A lone tryptophan sits among leucines and isoleucines in the binding site of this target, a secreted effector protein from Sodalis. The site is largely helical, with charged and polar side chains alongside the nonpolar ones.

Target sequence, possibly one domain of the protein: MPTLTLIEDGLRDSPVQAEQWQRQLRAIQRRLRQAMISPVRPAQYQQFTVLLEAALQAEDILNGIYFRYHNAPLGCRDMTTLNIKS

Starting design, a three-helix minibinder of 91 residues: SRERERERERDRRILERNLRRSREARRRLEAAGDDGEGARASRSFLDENIDILERALRLVRSGESFAEALLLMLMFFLNVFSFLPEAARRR

Every structure and effect reported here comes from prediction, not measurement. Each round applies an edit to the template, the best design so far, and is judged against it.

## Round 1: A88L

Binder A88, in the loop after helix 3, has no consistent contact with the target. With leucine here, predicted affinity increases, and A88L enters the template. L88 lies against target I28, R31 and L32. The longer side chain probably covers a nonpolar patch that a methyl group cannot reach.

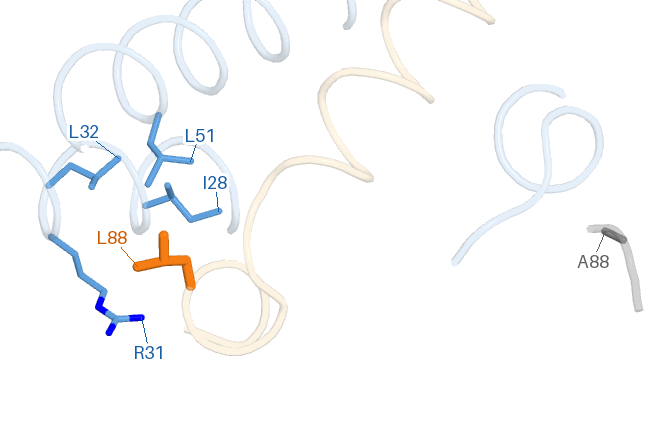
A88L near target I28, R31, L32 and L51, with the old binder overlaid on the new pose, the old side chain gray, the new one orange and target residues blue. Dashes in these pictures mark polar contacts in a single prediction; the discussion ignores those that don't recur across predictions.

## Round 2: N18A

On binder helix 1, N18 rests against target Q57 and hydrogen-bonds to D60. Alanine is expected to reduce affinity sharply, so the template keeps N18. A18 still touches Q57 but cannot bond to D60, and binder D11 and F66 each lose a contact with target R68. In this template, the cost may come from these losses together.

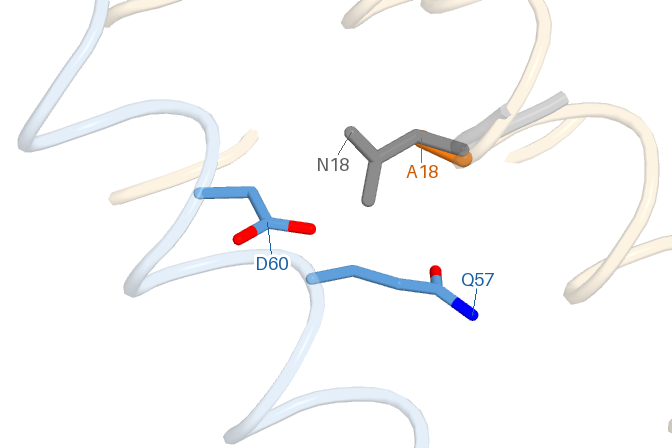
N18A beside target Q57 and D60.

## Round 3: L84V

Binder L84, just past helix 3, touches target A55. Shortening it to valine leaves predicted affinity about the same, and the edit is not kept. V84 meets target L51 instead, so one nonpolar contact seems to stand in for another.

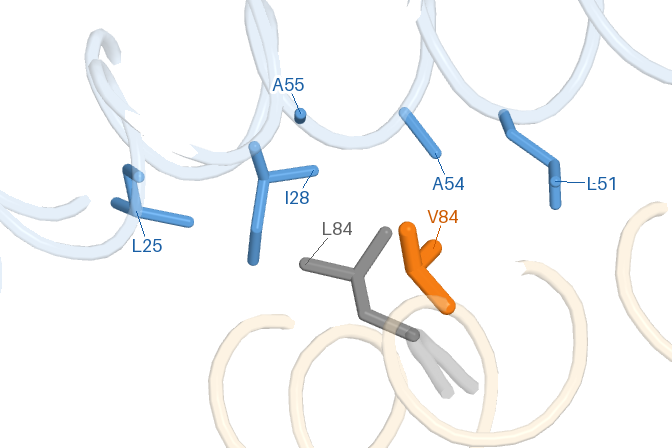
L84V among target L25, I28, L51, A54 and A55.

## Round 4: R21N

R21 on binder helix 1 lies along target E53 and forms a salt bridge with it. The asparagine variant is predicted to bind much more weakly, and R21 stays. N21 still touches E53 and hydrogen-bonds to it, but a short, neutral amide is probably a poor substitute for a positive charge next to this carboxylate.

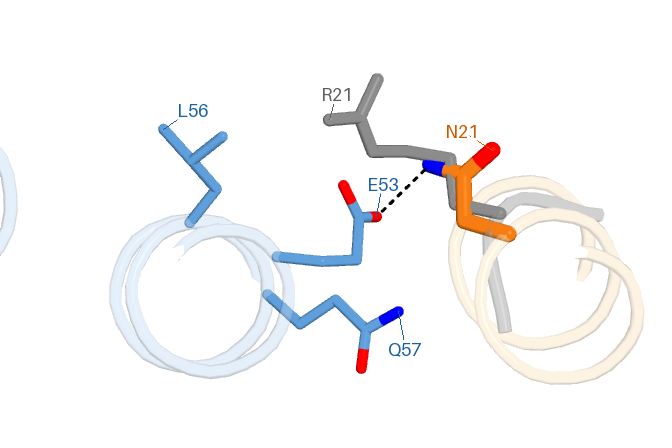
R21N with target E53, L56 and Q57.

## Round 5: A87L

Binder A87, in the C-terminal loop, makes a backbone hydrogen bond with target R31. Leucine is expected to hurt binding and is set aside. L87 contacts target I28 and L32, and the bond to R31 is gone. Since binder L88 already covers that patch in the template, a second leucine may add too little to repay the lost bond.

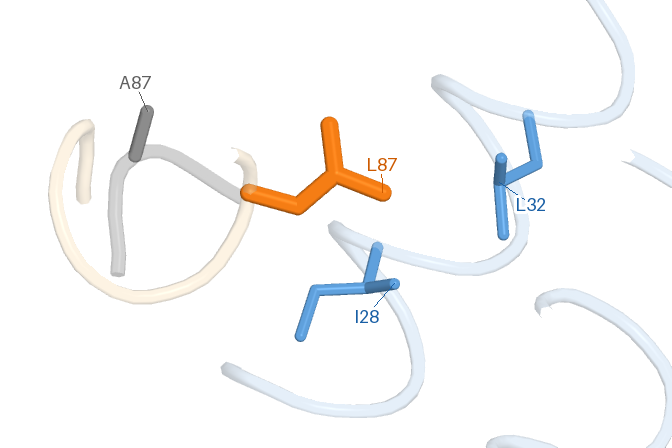
A87L next to target I28 and L32.

## Round 6: F66R

F66, early in binder helix 3, leans on target R68 and makes a backbone hydrogen bond with it. Arginine is predicted to improve binding, and the template becomes F66R/A88L. R66 keeps the backbone bond but puts its positive charge close to that of R68, so the local contacts do not explain the gain. New contacts farther away, including binder R21 with target Q57 and binder F77 with target W21, may contribute.

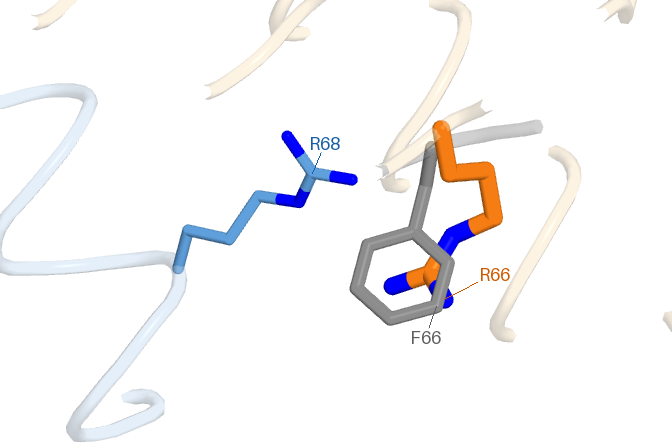
F66R beside target R68.

## Round 7: F81K

Binder F81 on helix 3 nestles against target W21, Q24 and L25. Predicted affinity decreases steeply with lysine, and the template retains F81. Of those partners, K81 reaches only W21. A flexible, charged chain likely fills this mostly nonpolar space poorly and is costly to withdraw from water.

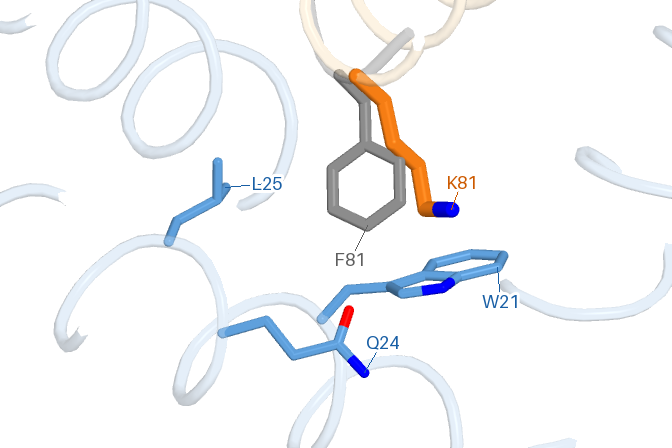
F81K with target W21, Q24 and L25.

## Round 8: S22H

S22 on binder helix 1 hydrogen-bonds to target Q57. Histidine is predicted to impair binding severely and is not carried forward. The variant cannot be placed reliably on the target, so its contacts are unknown. One possibility is that the ring is too bulky for a spot that suits a small hydroxyl group.

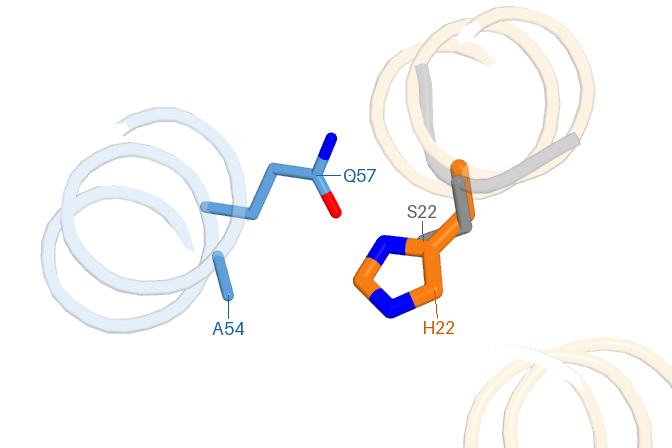
S22H near target A54 and Q57.

## Round 9: R10V

Binder R10, toward the start of helix 1, lies against target F67. Valine is expected to reduce affinity greatly, so R10 remains. V10 makes no lasting contact, and the backbone bond between binder R66 and target R68 also disappears. Arginine's length probably lets it reach the aromatic ring and steady this end of the interface.

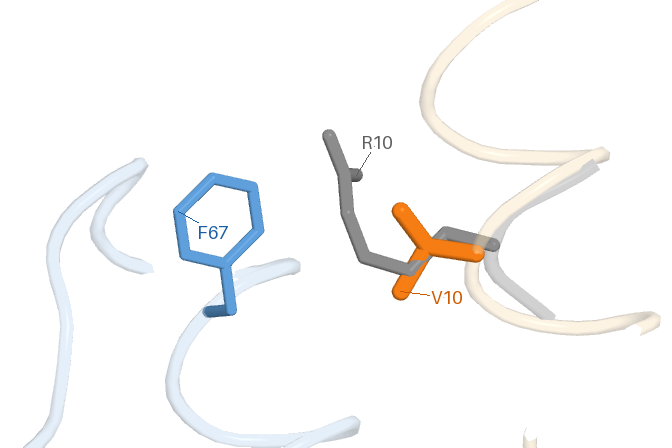
R10V with target F67.

## Round 10: N18Q

In the current template, binder N18 touches target Q57 and D60 and hydrogen-bonds to the latter. Glutamine is predicted to bind about as tightly, and the template is unchanged. Q18 hydrogen-bonds to both residues and also reaches target I61. The amide chemistry is preserved, and the added contacts may be offset by the cost of ordering a longer side chain.

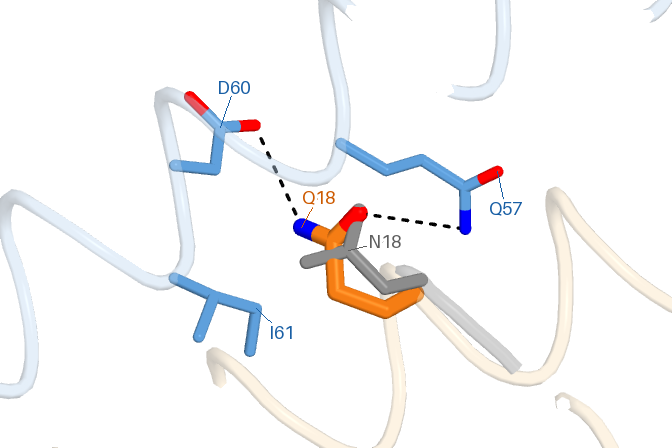
N18Q among target Q57, D60 and I61.

## Round 11: F77L

F77, in the middle of binder helix 3, contacts target I7, W21, A58 and L62. Leucine is expected to enhance affinity, making the template F66R/F77L/A88L. L77 gives up W21, keeps the other partners and adds target I61 and I65. Its branched shape probably fits this aliphatic hollow better than a broad, flat ring does.

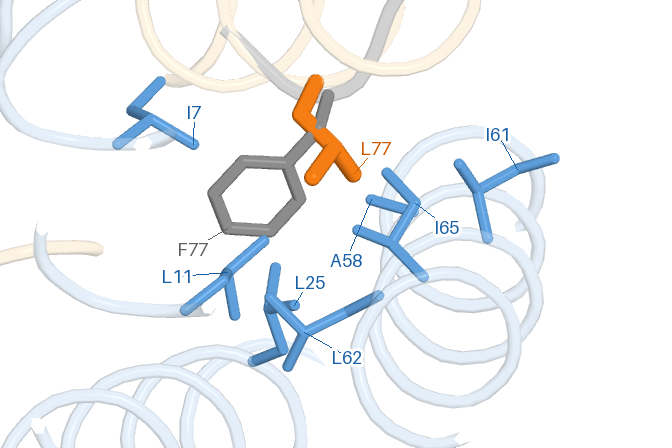
F77L surrounded by target I7, L11, L25, A58, I61, L62 and I65.

## Round 12: L77Y

Tyrosine now replaces binder L77, which sits among target I7, A58, I61, L62 and I65. This variant is predicted to bind far more weakly, and leucine stays. The binder shifts on the target, leaving Y77 against A54, Q57, A58 and I61 and breaking the salt bridge from binder R21 to target E53. The hollow seems unable to accept a large ring tipped with a polar hydroxyl.

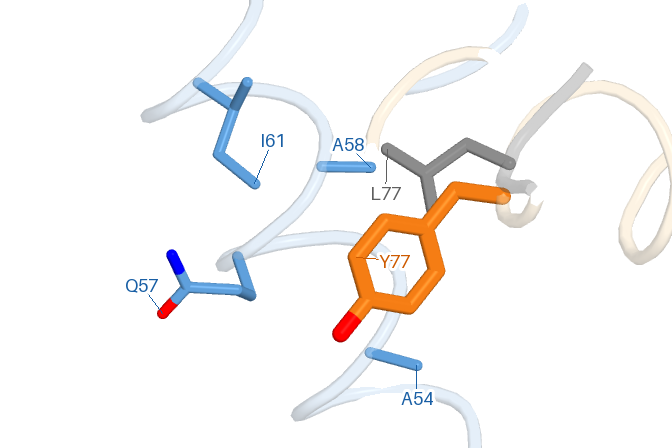
L77Y with target A54, Q57, A58 and I61, the old binder overlaid on the new pose.

## Round 13: F83Y

Binder F83, at the end of helix 3, touches target L51. Tyrosine is expected neither to help nor to hurt appreciably, and it is not adopted. Y83 keeps the L51 contact, which suggests that the ring makes the interaction and that there is room here for a hydroxyl.

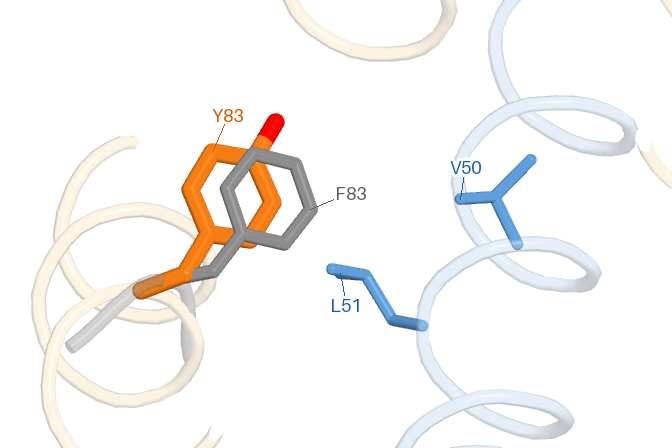
F83Y beside target V50 and L51.

## Round 14: R90K

R90, in the binder's C-terminal loop, has no stable partner on the target. Predicted affinity is essentially unchanged with lysine, so R90 is retained. K90 has no partner either, and exchanging one positive side chain for another probably matters little here.

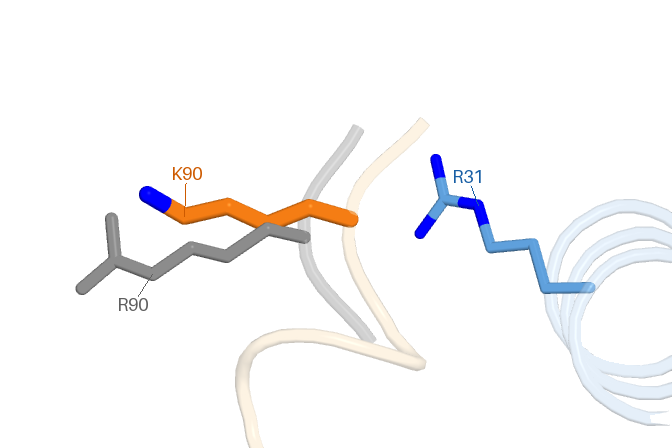
R90K with target R31.

## Round 15: R89D

The neighboring binder residue, R89, also lacks a persistent target contact in this template. Reversing its charge with aspartate has little effect on predicted binding, and the edit is dropped. D89 stays free of the target, which likely explains the tolerance.

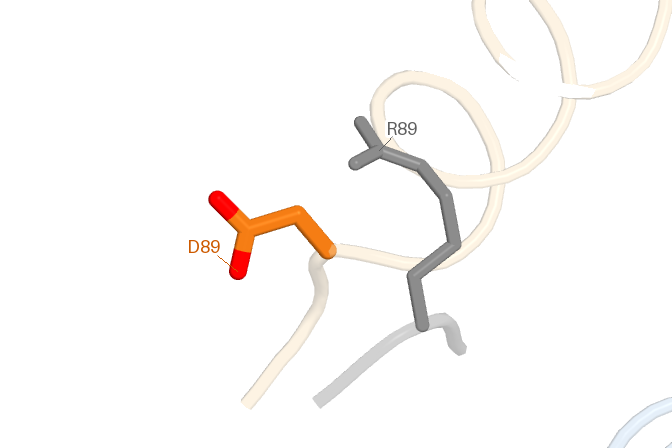
R89D with the old binder overlaid on the new pose and no target residue near enough to draw.

## Round 16: N18L

Leucine replaces binder N18, which still touches target Q57 and hydrogen-bonds to D60. Predicted affinity decreases markedly, and the template keeps asparagine. L18 contacts Q57 and I61 and makes a backbone hydrogen bond with Q57, but the D60 bond is lost. Binder I14 also leaves target I61, and binder R66 loses its backbone bond with target R68. A bulky nonpolar group may sit badly beside D60 and disturb nearby packing.

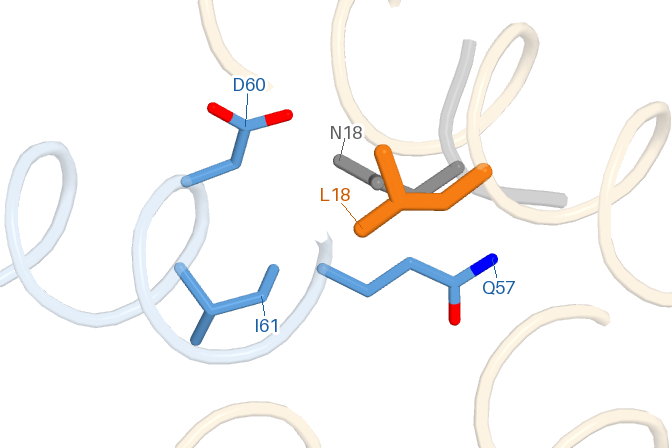
N18L among target Q57, D60 and I61.

## Round 17: D34P

Binder D34, in the loop between helices 1 and 2, only grazes target A43 and Q46. Proline is expected to leave affinity much as it is and is not taken up. P34 has no regular target contact, so the old glancing interactions probably contribute little.

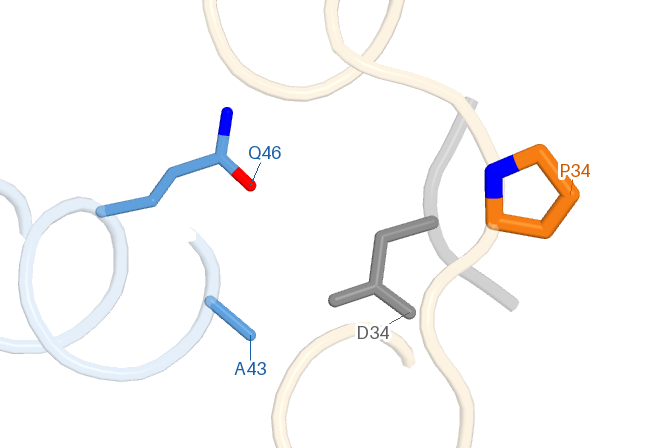
D34P near target A43 and Q46.

## Round 18: N18A

Alanine again replaces binder N18, the partner of target Q57 and D60, on a template that has since acquired F66R/F77L. This time predicted affinity holds about level, and N18 stays. As in round 2, A18 touches only Q57, while binder I14 gains a contact with target D60. The hydrogen bond to D60 therefore appears dispensable in this setting. Better anchoring elsewhere may cushion its loss, though neither intervening edit can be credited alone.

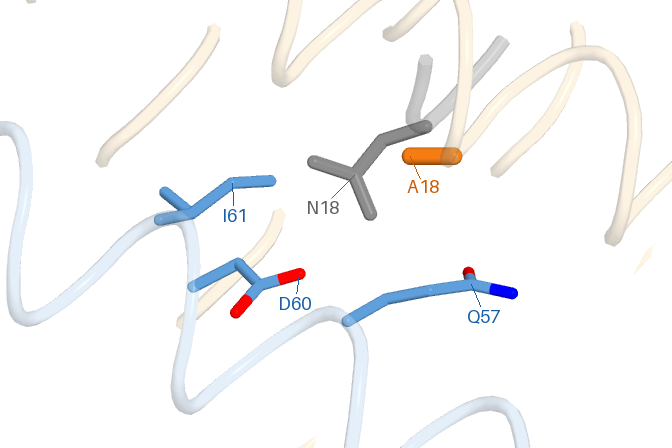
N18A with target Q57, D60 and I61.

## The best design

The top-ranked variant is F66R/F77L/A88L. It is predicted to bind far more tightly than the starting design, and its interface is modelled with confidence.

Its sequence: SRERERERERDRRILERNLRRSREARRRLEAAGDDGEGARASRSFLDENIDILERALRLVRSGESRAEALLLMLMFLLNVFSFLPEALRRR

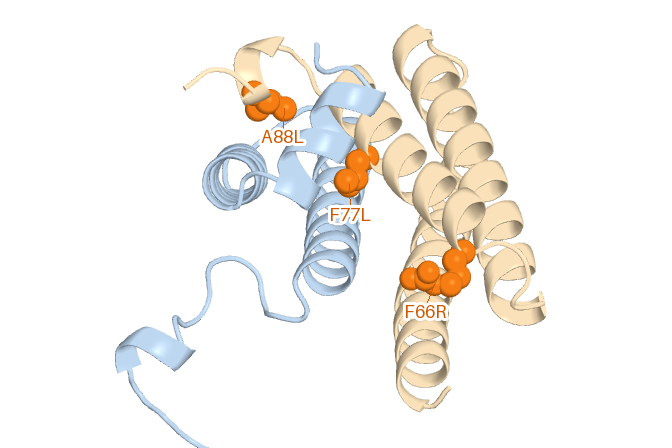
The whole complex, with the target pale blue, the binder pale orange and the side chains changed by F66R/F77L/A88L as orange spheres.

## What this target wants

The predictions favor a nonpolar core supplied by binder helix 3 and the loop after it. Leucine at 77 suits the hollow formed by target I7, A58, I61, L62 and I65. Phenylalanine at 81 suits target W21 and L25, and leucine at 88 reaches target I28 and L32. At binder position 66, arginine is preferred to phenylalanine for reasons the contacts leave unclear.

Along binder helix 1, the predictions favor polar side chains of the appropriate reach: R10 against target F67, R21 paired with target E53, and the small S22 bonded to target Q57. Binder position 18, next to target D60, accepts asparagine or glutamine, whereas alanine is tolerated in one template and costly in another.

The changes expected to hurt are tyrosine at 77, lysine at 81, histidine at 22, leucine at 18 or 87, and the shorter, uncharged replacements for R10 and R21. Conservative swaps at 83 and 84, and the edits at the largely unengaged loop positions 34, 89 and 90, leave predicted affinity about where it is.